Researcher: The target is a glutaredoxin family protein from Treponema putidum: MKFDMDKIRIEVYTMTTCPHCPPVKAYCEDLPCSKVFFDETDPQFEERAKKLGVEWVPVVFVFSDKGERLGKYSSVEELKEAGF

The starting antibody Fv, numbered sequentially along each chain, is: VH: QVQLQQSDAELVKPGASVKISCKASGYSVTFLEIHWAKQKPEQGLEWIGYIDIDNGETKYNEKFKGKATLTADKSSSTAYMQLNSLTSEDSAVYFCKRWLSPHWGQGTTLTVSS VL: DIQMTQSPASLSVSVGETVTITCRASENADNNIAWYQQKQGKSPQLLVYAASILEDGVPSRFSGSGSGTQYSLKINSLQSEDFGSYYCQHFDEGVRTFGGGTRLEIK

Backbone model:
């Protein structure tokens, strides 16, 4: 499935102590789509992460402009395979 | 790194109660949601429930409501599990685990013997 | 609540063989699947998370796969240190569900 980068928003969940997180965060920063980054210093992190079923980081969620979840990825490799 | 240290093994009589602890130490994090699991000898793992040490929020597996009571002490970063009305079916190793961490406590062996 | 059915319950295999352990979820698990190895008398050790991501320090002979309701852990070219018990685990909104486990024994 290809994504229209102008019609999606990604949410990137990381923790500052997570060694796998920096590569995913850096990769997502360069993507040409709307994006927001959450880590444990953000007061919204716990509530948002729990509602999304997050048990480990990093994880990237892809949403449509209507809020529909279109994808969930946990590595740069998975993001590339999905077309990012 | 957060480490989880559990209290020592317990030998108790049927009908008694026991309280086991899980102390978080090391690198300080804001999310100390501690999950508990039971493992009977030579058997699988069963989730008991969790407690958030910071705000006291709990959630229980229905099977363990009435059997287990989860409490916490925020100042010591310690979660507690009290097991009531003990029977031989409660003899098991009990593990704690923090949300968002791959590491488990070392386990606390409970033996209920008449 | 979601139920996890793990199979086989036990296996007797030789070093060098390839093993596949499966977990079936009663509903879509959304890749919220972890695999643990547990040696007798020890705590569970994470092998795979997010269905397919290998934890640091875990040998590359381990791999996870699957989606939806079907998930697998594969061990290529078994080593003597791989014998023990294996569990799948689902996690969603604070609820953890374990598969029944697989005991992997030397033939």

Where do they meet?

Modeller: Heavy CDR-H3 lies against target Met15, Phe45 and the Val54 and Glu55 loop, while acidic heavy residues face target Lys50. The light chain also meets target Glu55, along with His20, Trp56, Arg69, Lys72, Ser74 and Glu78. Every structure and outcome here is computed, not measured.

Researcher: Would heavy Asp52→Thr + light Asn32→Arg hold the target more firmly?

Modeller: No, far less firmly, by prediction. Heavy Asp52 sits near the like-charged target Glu46, and light Asn32 hydrogen-bonds to target Lys72. An arginine beside that lysine could be repelled, but the variant has no reliable modelled placement, so neither substitution can be singled out.

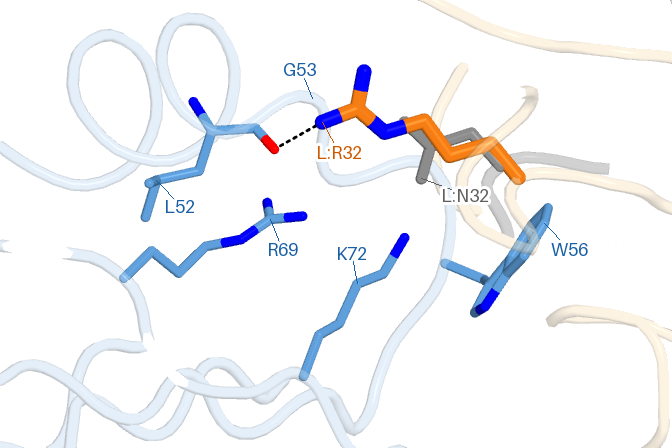
Light Asn32→Arg near target Trp56, Arg69 and Lys72, with the old side chain gray, the new one orange and target residues blue. Only one of the repeated predictions is pictured each time, with dashes for its possible hydrogen bonds; the text counts only contacts that most of the models share.

Researcher: Does light Asp56→Thr + light Arg96→Tyr raise, lower or preserve binding?

Modeller: It raises predicted binding, and this becomes the running best. Light Thr56 keeps the hydrogen bond to target His20, with less packing. In CDR-L3, light Tyr96 trades a salt bridge with target Glu55 for a hydrogen bond plus packing, while light Gln89 loses its bond there. The ring may fit better around a glutamate already paired with heavy Lys97, though the two substitutions share the result.

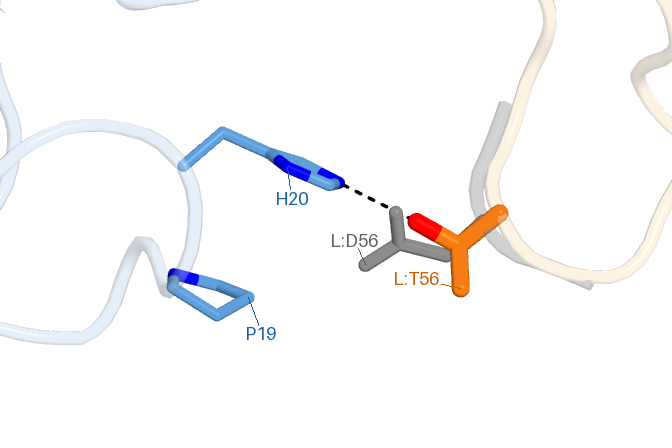
Light Asp56→Thr beside target Pro19 and His20.

Researcher: Any binding benefit from heavy Ser28→Thr + heavy Ser101→His?

Modeller: No predicted benefit, no harm. Heavy position 28 loses a faint contact with target Thr17. Heavy Ser101 only grazes target Glu55, whereas histidine reaches Met15, Cys18, Trp56 and Val57 and adds backbone hydrogen bonds. Heavy Leu100 loses target Val54, however, and light Ala34 loses target Trp56, so gains and losses may cancel.

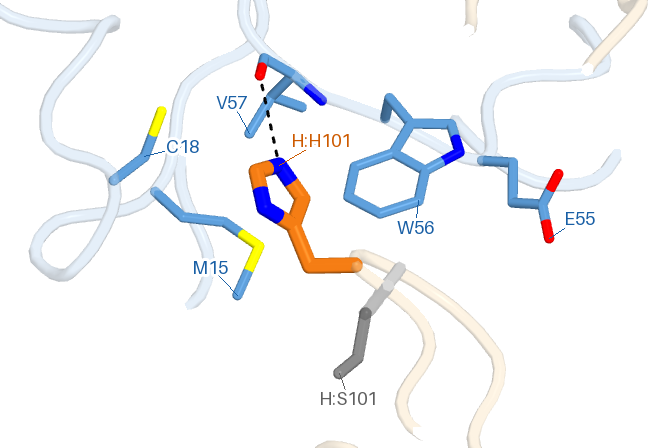
Heavy Ser101→His among target Met15, Cys18, Glu55, Trp56 and Val57.

Researcher: Is light Phe91→Ser a gain, a loss or neutral?

Modeller: Neutral, as modelled. The phenylalanine covers target Gly53, Val54 and Glu55, while serine touches only Glu55, and light Ile53 slips off target Ser74. The large ring appears dispensable, although the running best keeps it.

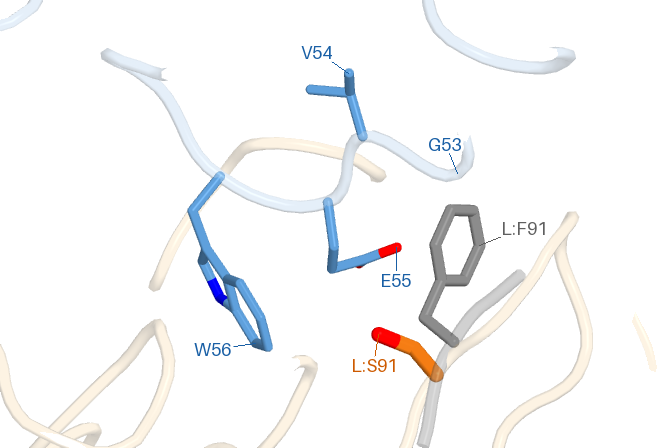
Light Phe91→Ser beside the target loop from Gly53 to Trp56.

Researcher: Heavy Trp99→Leu + light Ile33→Leu: good idea or bad for binding?

Modeller: Bad; predicted binding drops sharply. Heavy Trp99 lies across target Glu46, Ala49 and Lys50 and hydrogen-bonds to the Val54 backbone. Leucine, smaller and without a side-chain donor, reaches only target Glu55, and heavy Lys97 loses its salt bridge despite new contacts nearby. Light position 33 gives up just a marginal touch on target Trp56, so losing heavy Trp99 is the likelier cause.

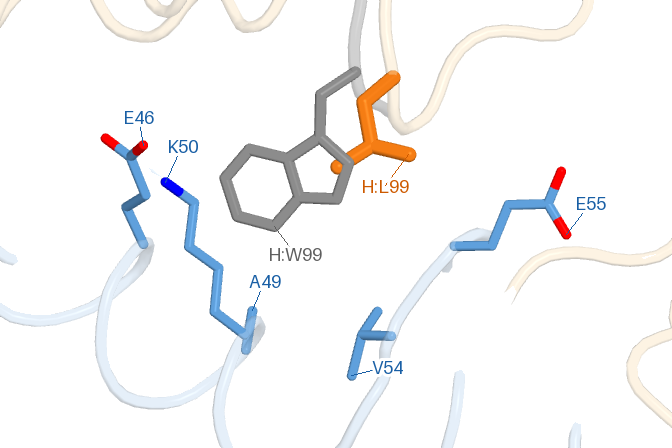
Heavy Trp99→Leu with target Glu46, Ala49, Lys50, Val54 and Glu55.

Researcher: Would heavy Phe31→Leu give a firmer hold?

Modeller: No, the predicted hold is about the same. Both side chains at this CDR-H1 position rest against target Met15, Glu40, Phe45 and Glu46, and heavy Tyr50 picks up a hydrogen bond to target Lys50. An aliphatic group seems to cover this patch as well as a ring.

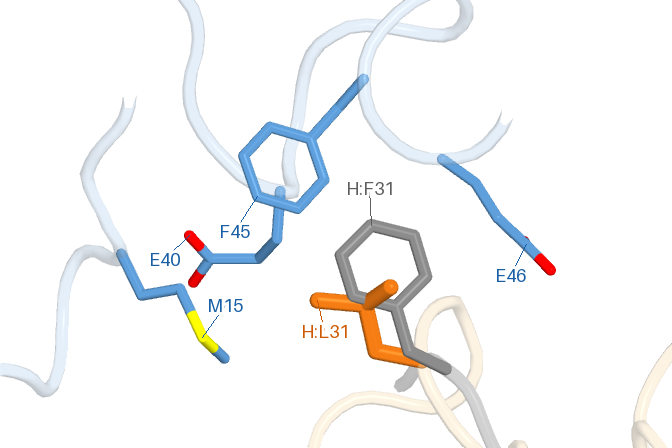
Heavy Phe31→Leu against target Met15, Glu40, Phe45 and Glu46.

Researcher: What does heavy Phe31→Leu + light Ser52→Ala do to binding?

Modeller: It preserves it, in the prediction. The leucine keeps target Glu40, Phe45 and Glu46 but misses Met15 this time. Light Ser52 only brushes target Glu78 in the running best, which may be why removing its hydroxyl costs little. Neither substitution is kept.

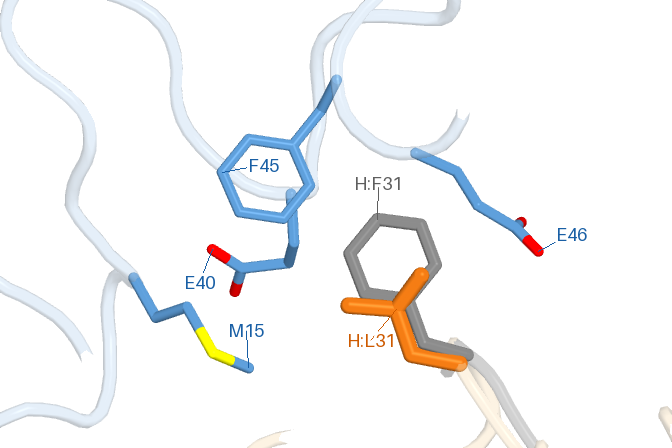
Heavy Phe31→Leu with target Met15, Glu40, Phe45 and Glu46.

Researcher: Is there any benefit from heavy Glu57→Trp + light Phe91→His?

Modeller: Neither benefit nor harm is predicted. Heavy Glu57 is only just in touch with target Lys50, and tryptophan finds no stable partner. Light His91 replaces packing against target Gly53 with a hydrogen bond to its backbone, keeps Glu55 and swaps Val54 for Trp56. That position again seems tolerant.

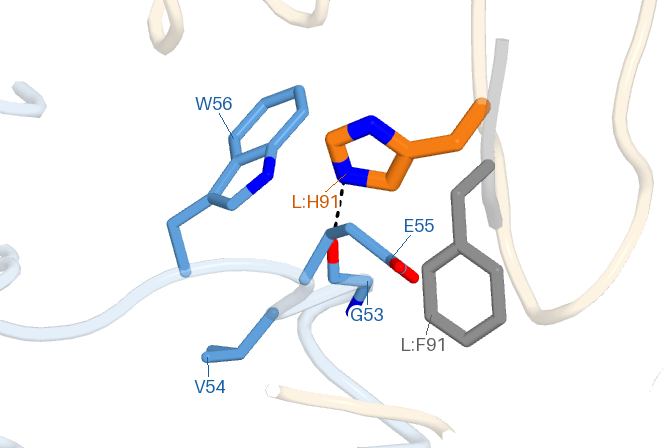
Light Phe91→His beside target Gly53, Val54, Glu55 and Trp56.

Researcher: How would you label light Asn32→Asp + light Thr56→Asp?

Modeller: Neutral by prediction, so the running best stands. Light Asp32 turns the hydrogen bond with target Lys72 into a salt bridge, light Asp56 restores its original packing with target His20, and light Phe91 loses target Gly53. Salt bridges often yield little because the charges must shed water. The harmless reversal at light 56 also hints that light Tyr96 drove the earlier gain.

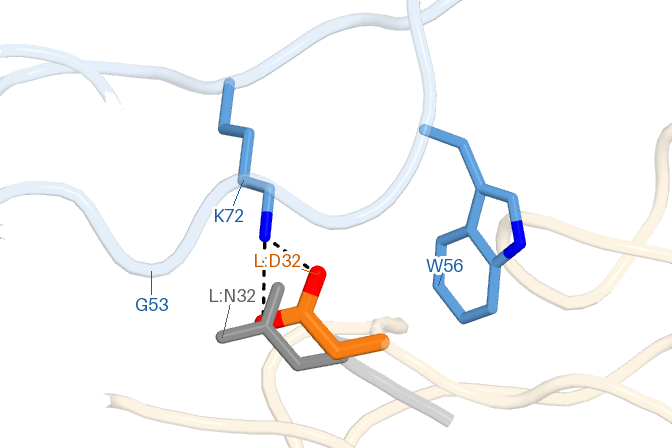
Light Asn32→Asp near target Gly53, Trp56 and Lys72.

Researcher: Is light Tyr49→Trp a good or a bad idea?

Modeller: Neither, really; modelled binding holds steady. This framework tyrosine lies against target Trp56, and tryptophan keeps that contact while extending to His20 and Val57. A larger aromatic fits, but its extra reach brings no clear advantage, so tyrosine stays.

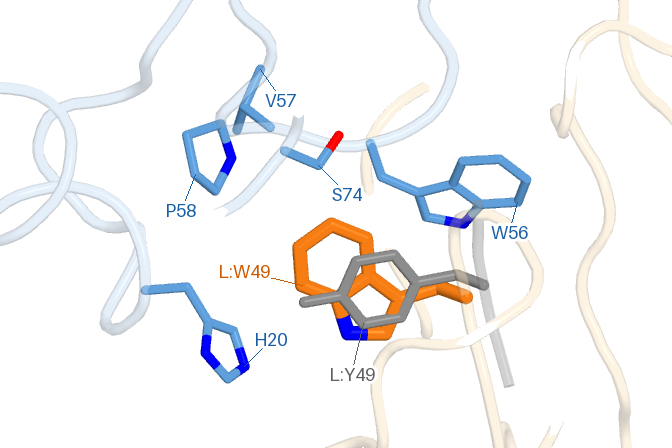
Light Tyr49→Trp among target His20, Trp56, Val57, Pro58 and Ser74.

Researcher: Would the antibody grip more firmly with light Phe91→Ser + light Tyr96→Leu?

Modeller: No, it is expected to grip less firmly. Light Ser91 again touches only target Glu55, while light Leu96 cannot hydrogen-bond to that glutamate and scarcely reaches it. New bonds from heavy Trp99 and light Asn32 do not compensate. Since the serine alone is neutral, losing the tyrosine probably does the damage, at least in this pairing.

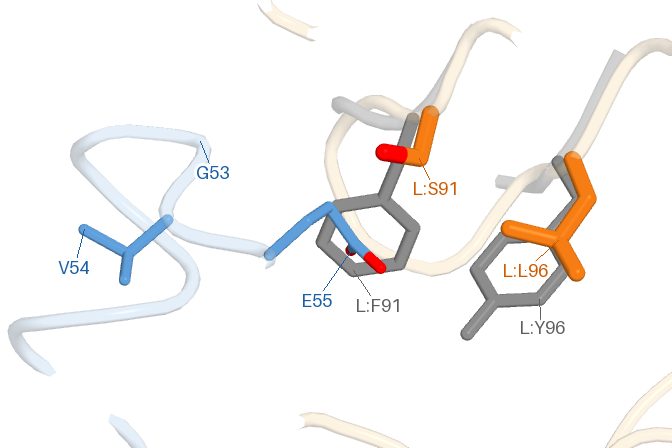
Light Phe91→Ser + light Tyr96→Leu around target Gly53, Val54 and Glu55.

Researcher: Does light Ile53→Asn raise, lower or preserve binding?

Modeller: It raises computed binding and joins the running best. In CDR-L2, the isoleucine leans on target Ser74, whereas asparagine hydrogen-bonds to target Glu78. Target His20 also gains packing from light Tyr49 and a hydrogen bond from light Glu55. A small amide plausibly suits this polar edge better than a hydrocarbon, and may let the neighbouring residues settle.

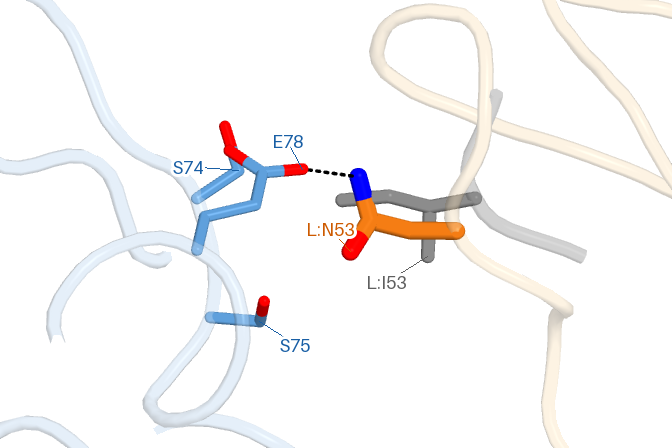
Light Ile53→Asn near target Ser74, Ser75 and Glu78.

Researcher: Does binding benefit from light Tyr49→Ile + light Asn53→Arg?

Modeller: No, the pair is a large predicted liability. Light Ile49 keeps target Trp56 but loses His20. Light Arg53 does not pair with target Glu78, despite their opposite charges, and turns to His20 and the Val57 backbone. Light Glu55 loses its bond to target His20 too. Either substitution could be responsible.

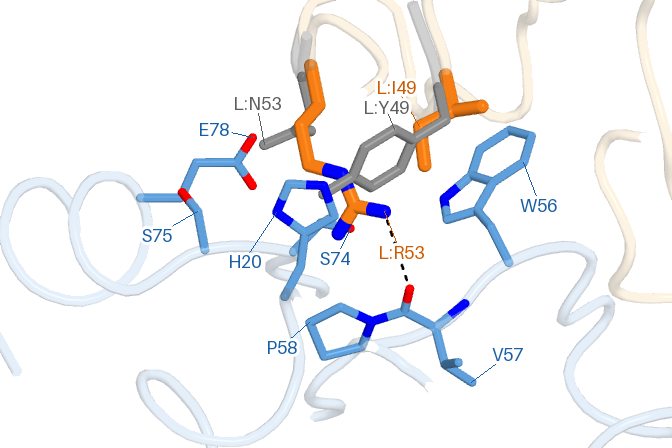
Light Asn53→Arg + light Tyr49→Ile with target His20, Trp56, Val57 and Glu78.

Researcher: Gain, loss or neutral for heavy Leu100→Gln?

Modeller: A large predicted loss. The leucine nestles among target Met15, Phe45, Val54 and Glu55. Glutamine keeps Met15 and Glu55 and adds hydrogen bonds to the latter, but loses Phe45 and Val54, while heavy Trp99 loses its bond to the target backbone. Polar bonds seem a poor exchange for filling this largely hydrophobic pocket.

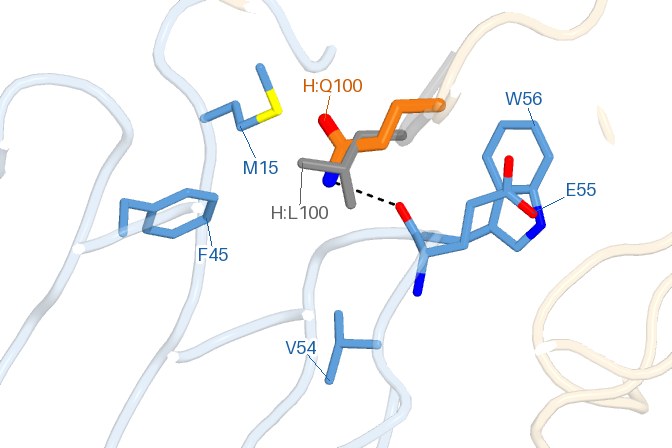
Heavy Leu100→Gln among target Met15, Phe45, Val54, Glu55 and Trp56.

Researcher: Light Ile33→Tyr + light Tyr49→Gln: good or bad for binding?

Modeller: Bad, with a steep fall in predicted affinity. Light position 33 hardly meets target Trp56 either way. Light Gln49 keeps that tryptophan and bonds to the target Val57 backbone, but loses His20. Light Asn53 shifts from target Glu78 to the Ser74 backbone, and light Glu55 releases target His20. Both variants lacking an aromatic at light 49 fare badly, suggesting the ring matters, though each carries another substitution.

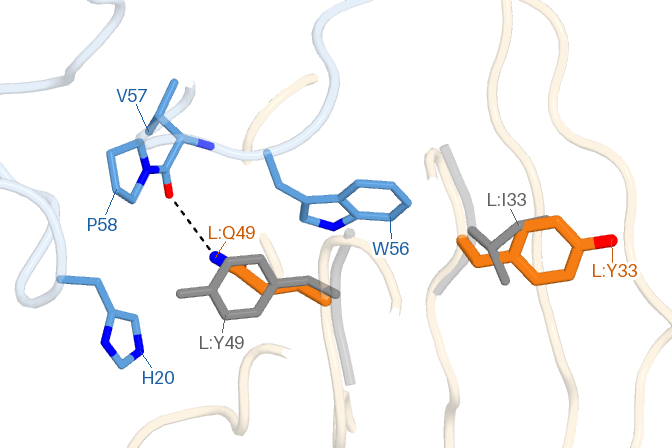
Light Tyr49→Gln + light Ile33→Tyr near target His20, Trp56, Val57 and Pro58.

Researcher: Would light Phe91→Ser + light Gly94→Leu tighten the hold?

Modeller: Yes, the predicted hold is firmer, and both enter the running best. Light Ser91 gives up target Gly53 and Val54 but now hydrogen-bonds to Glu55. Light Gly94 has no lasting contact, whereas leucine lies against target Lys50, as heavy Glu33 now does too. Lysine's long hydrocarbon stem can make a good partner for leucine. The serine's earlier neutrality points toward the leucine, but that background differs and the two may cooperate.

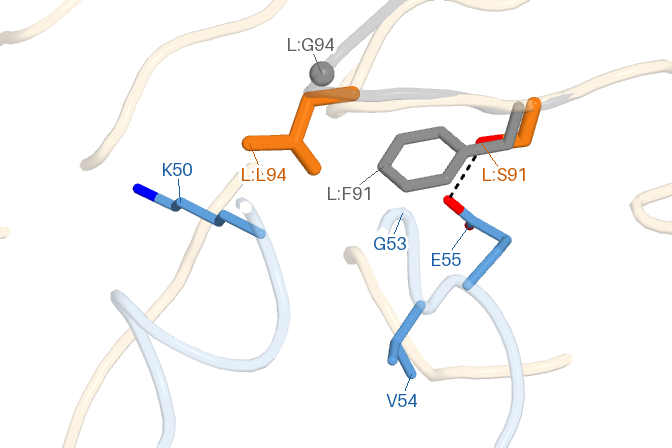
Light Phe91→Ser + light Gly94→Leu with target Lys50, Gly53, Val54 and Glu55.

Researcher: How does light Leu54→Tyr affect binding?

Modeller: Predicted binding is preserved. Leucine and tyrosine alike make only glancing contact with target His20, so this CDR-L2 side chain probably contributes little. The leucine stays.

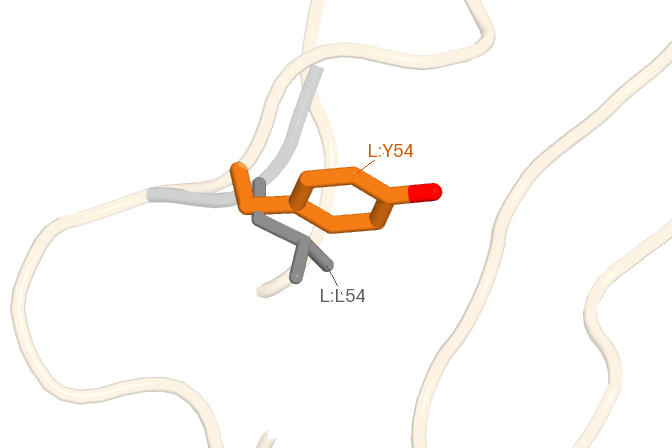
Light Leu54→Tyr, with no target residue close enough to be drawn.

Researcher: Any benefit from heavy Leu100→Val?

Modeller: None; it is a predicted liability, though milder than glutamine. Valine keeps target Met15 and picks up Val57, but loses Phe45, Val54 and Glu55. Being hydrophobic is apparently not enough, and the pocket seems to need leucine's reach.

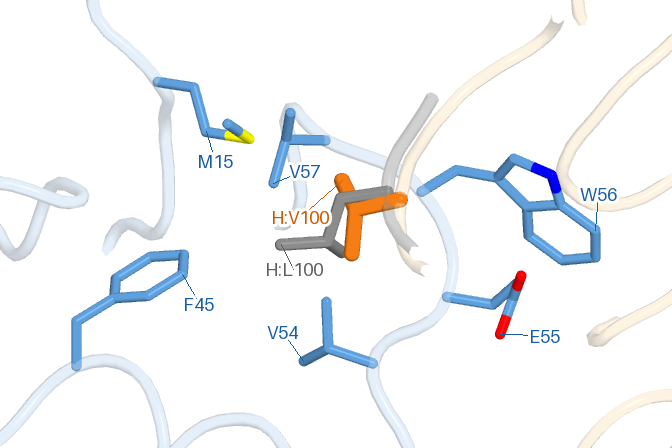
Heavy Leu100→Val among target Met15, Phe45, Val54, Glu55, Trp56 and Val57.

Researcher: Which design comes out best overall?

Modeller: The one with light Ile53→Asn + Asp56→Thr + Phe91→Ser + Gly94→Leu + Arg96→Tyr and an unchanged heavy chain. It is predicted to bind far better than the start, with a confidently modelled interface.

Its sequences are: VH: QVQLQQSDAELVKPGASVKISCKASGYSVTFLEIHWAKQKPEQGLEWIGYIDIDNGETKYNEKFKGKATLTADKSSSTAYMQLNSLTSEDSAVYFCKRWLSPHWGQGTTLTVSS VL: DIQMTQSPASLSVSVGETVTITCRASENADNNIAWYQQKQGKSPQLLVYAASNLETGVPSRFSGSGSGTQYSLKINSLQSEDFGSYYCQHSDELVYTFGGGTRLEIK

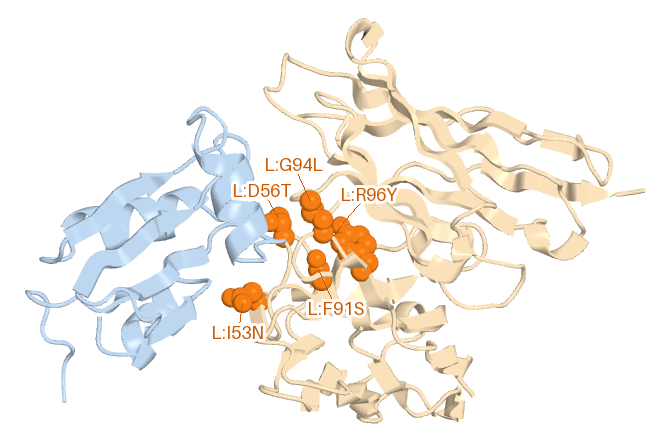
The whole final complex, with the target pale blue, the binder pale orange and side chains that differ from the start as orange spheres.

Researcher: So what does this target want from a binder?

Modeller: The predictions favor a hydrophobic centre in CDR-H3, with heavy Trp99 across target Glu46, Ala49 and Lys50, and heavy Leu100 reaching target Met15, Phe45 and Val54. Around target Glu55 they favor a salt bridge from heavy Lys97 and hydrogen bonds from light Tyr96 and Ser91, with light Leu94 and acidic heavy residues at target Lys50. They also favor an aromatic at light 49 against target His20 and Trp56, and a small amide at light 53 facing target Glu78.

Heavy 31 and light 54 and 91 tolerate the alternatives tried, and extra contacts alone often bring no predicted gain. Avoid shortening heavy 100 or making it polar. On the less certain evidence of paired substitutions, also avoid removing the rings at heavy 99 and light 49 and 96, or placing arginine at light 32 or 53.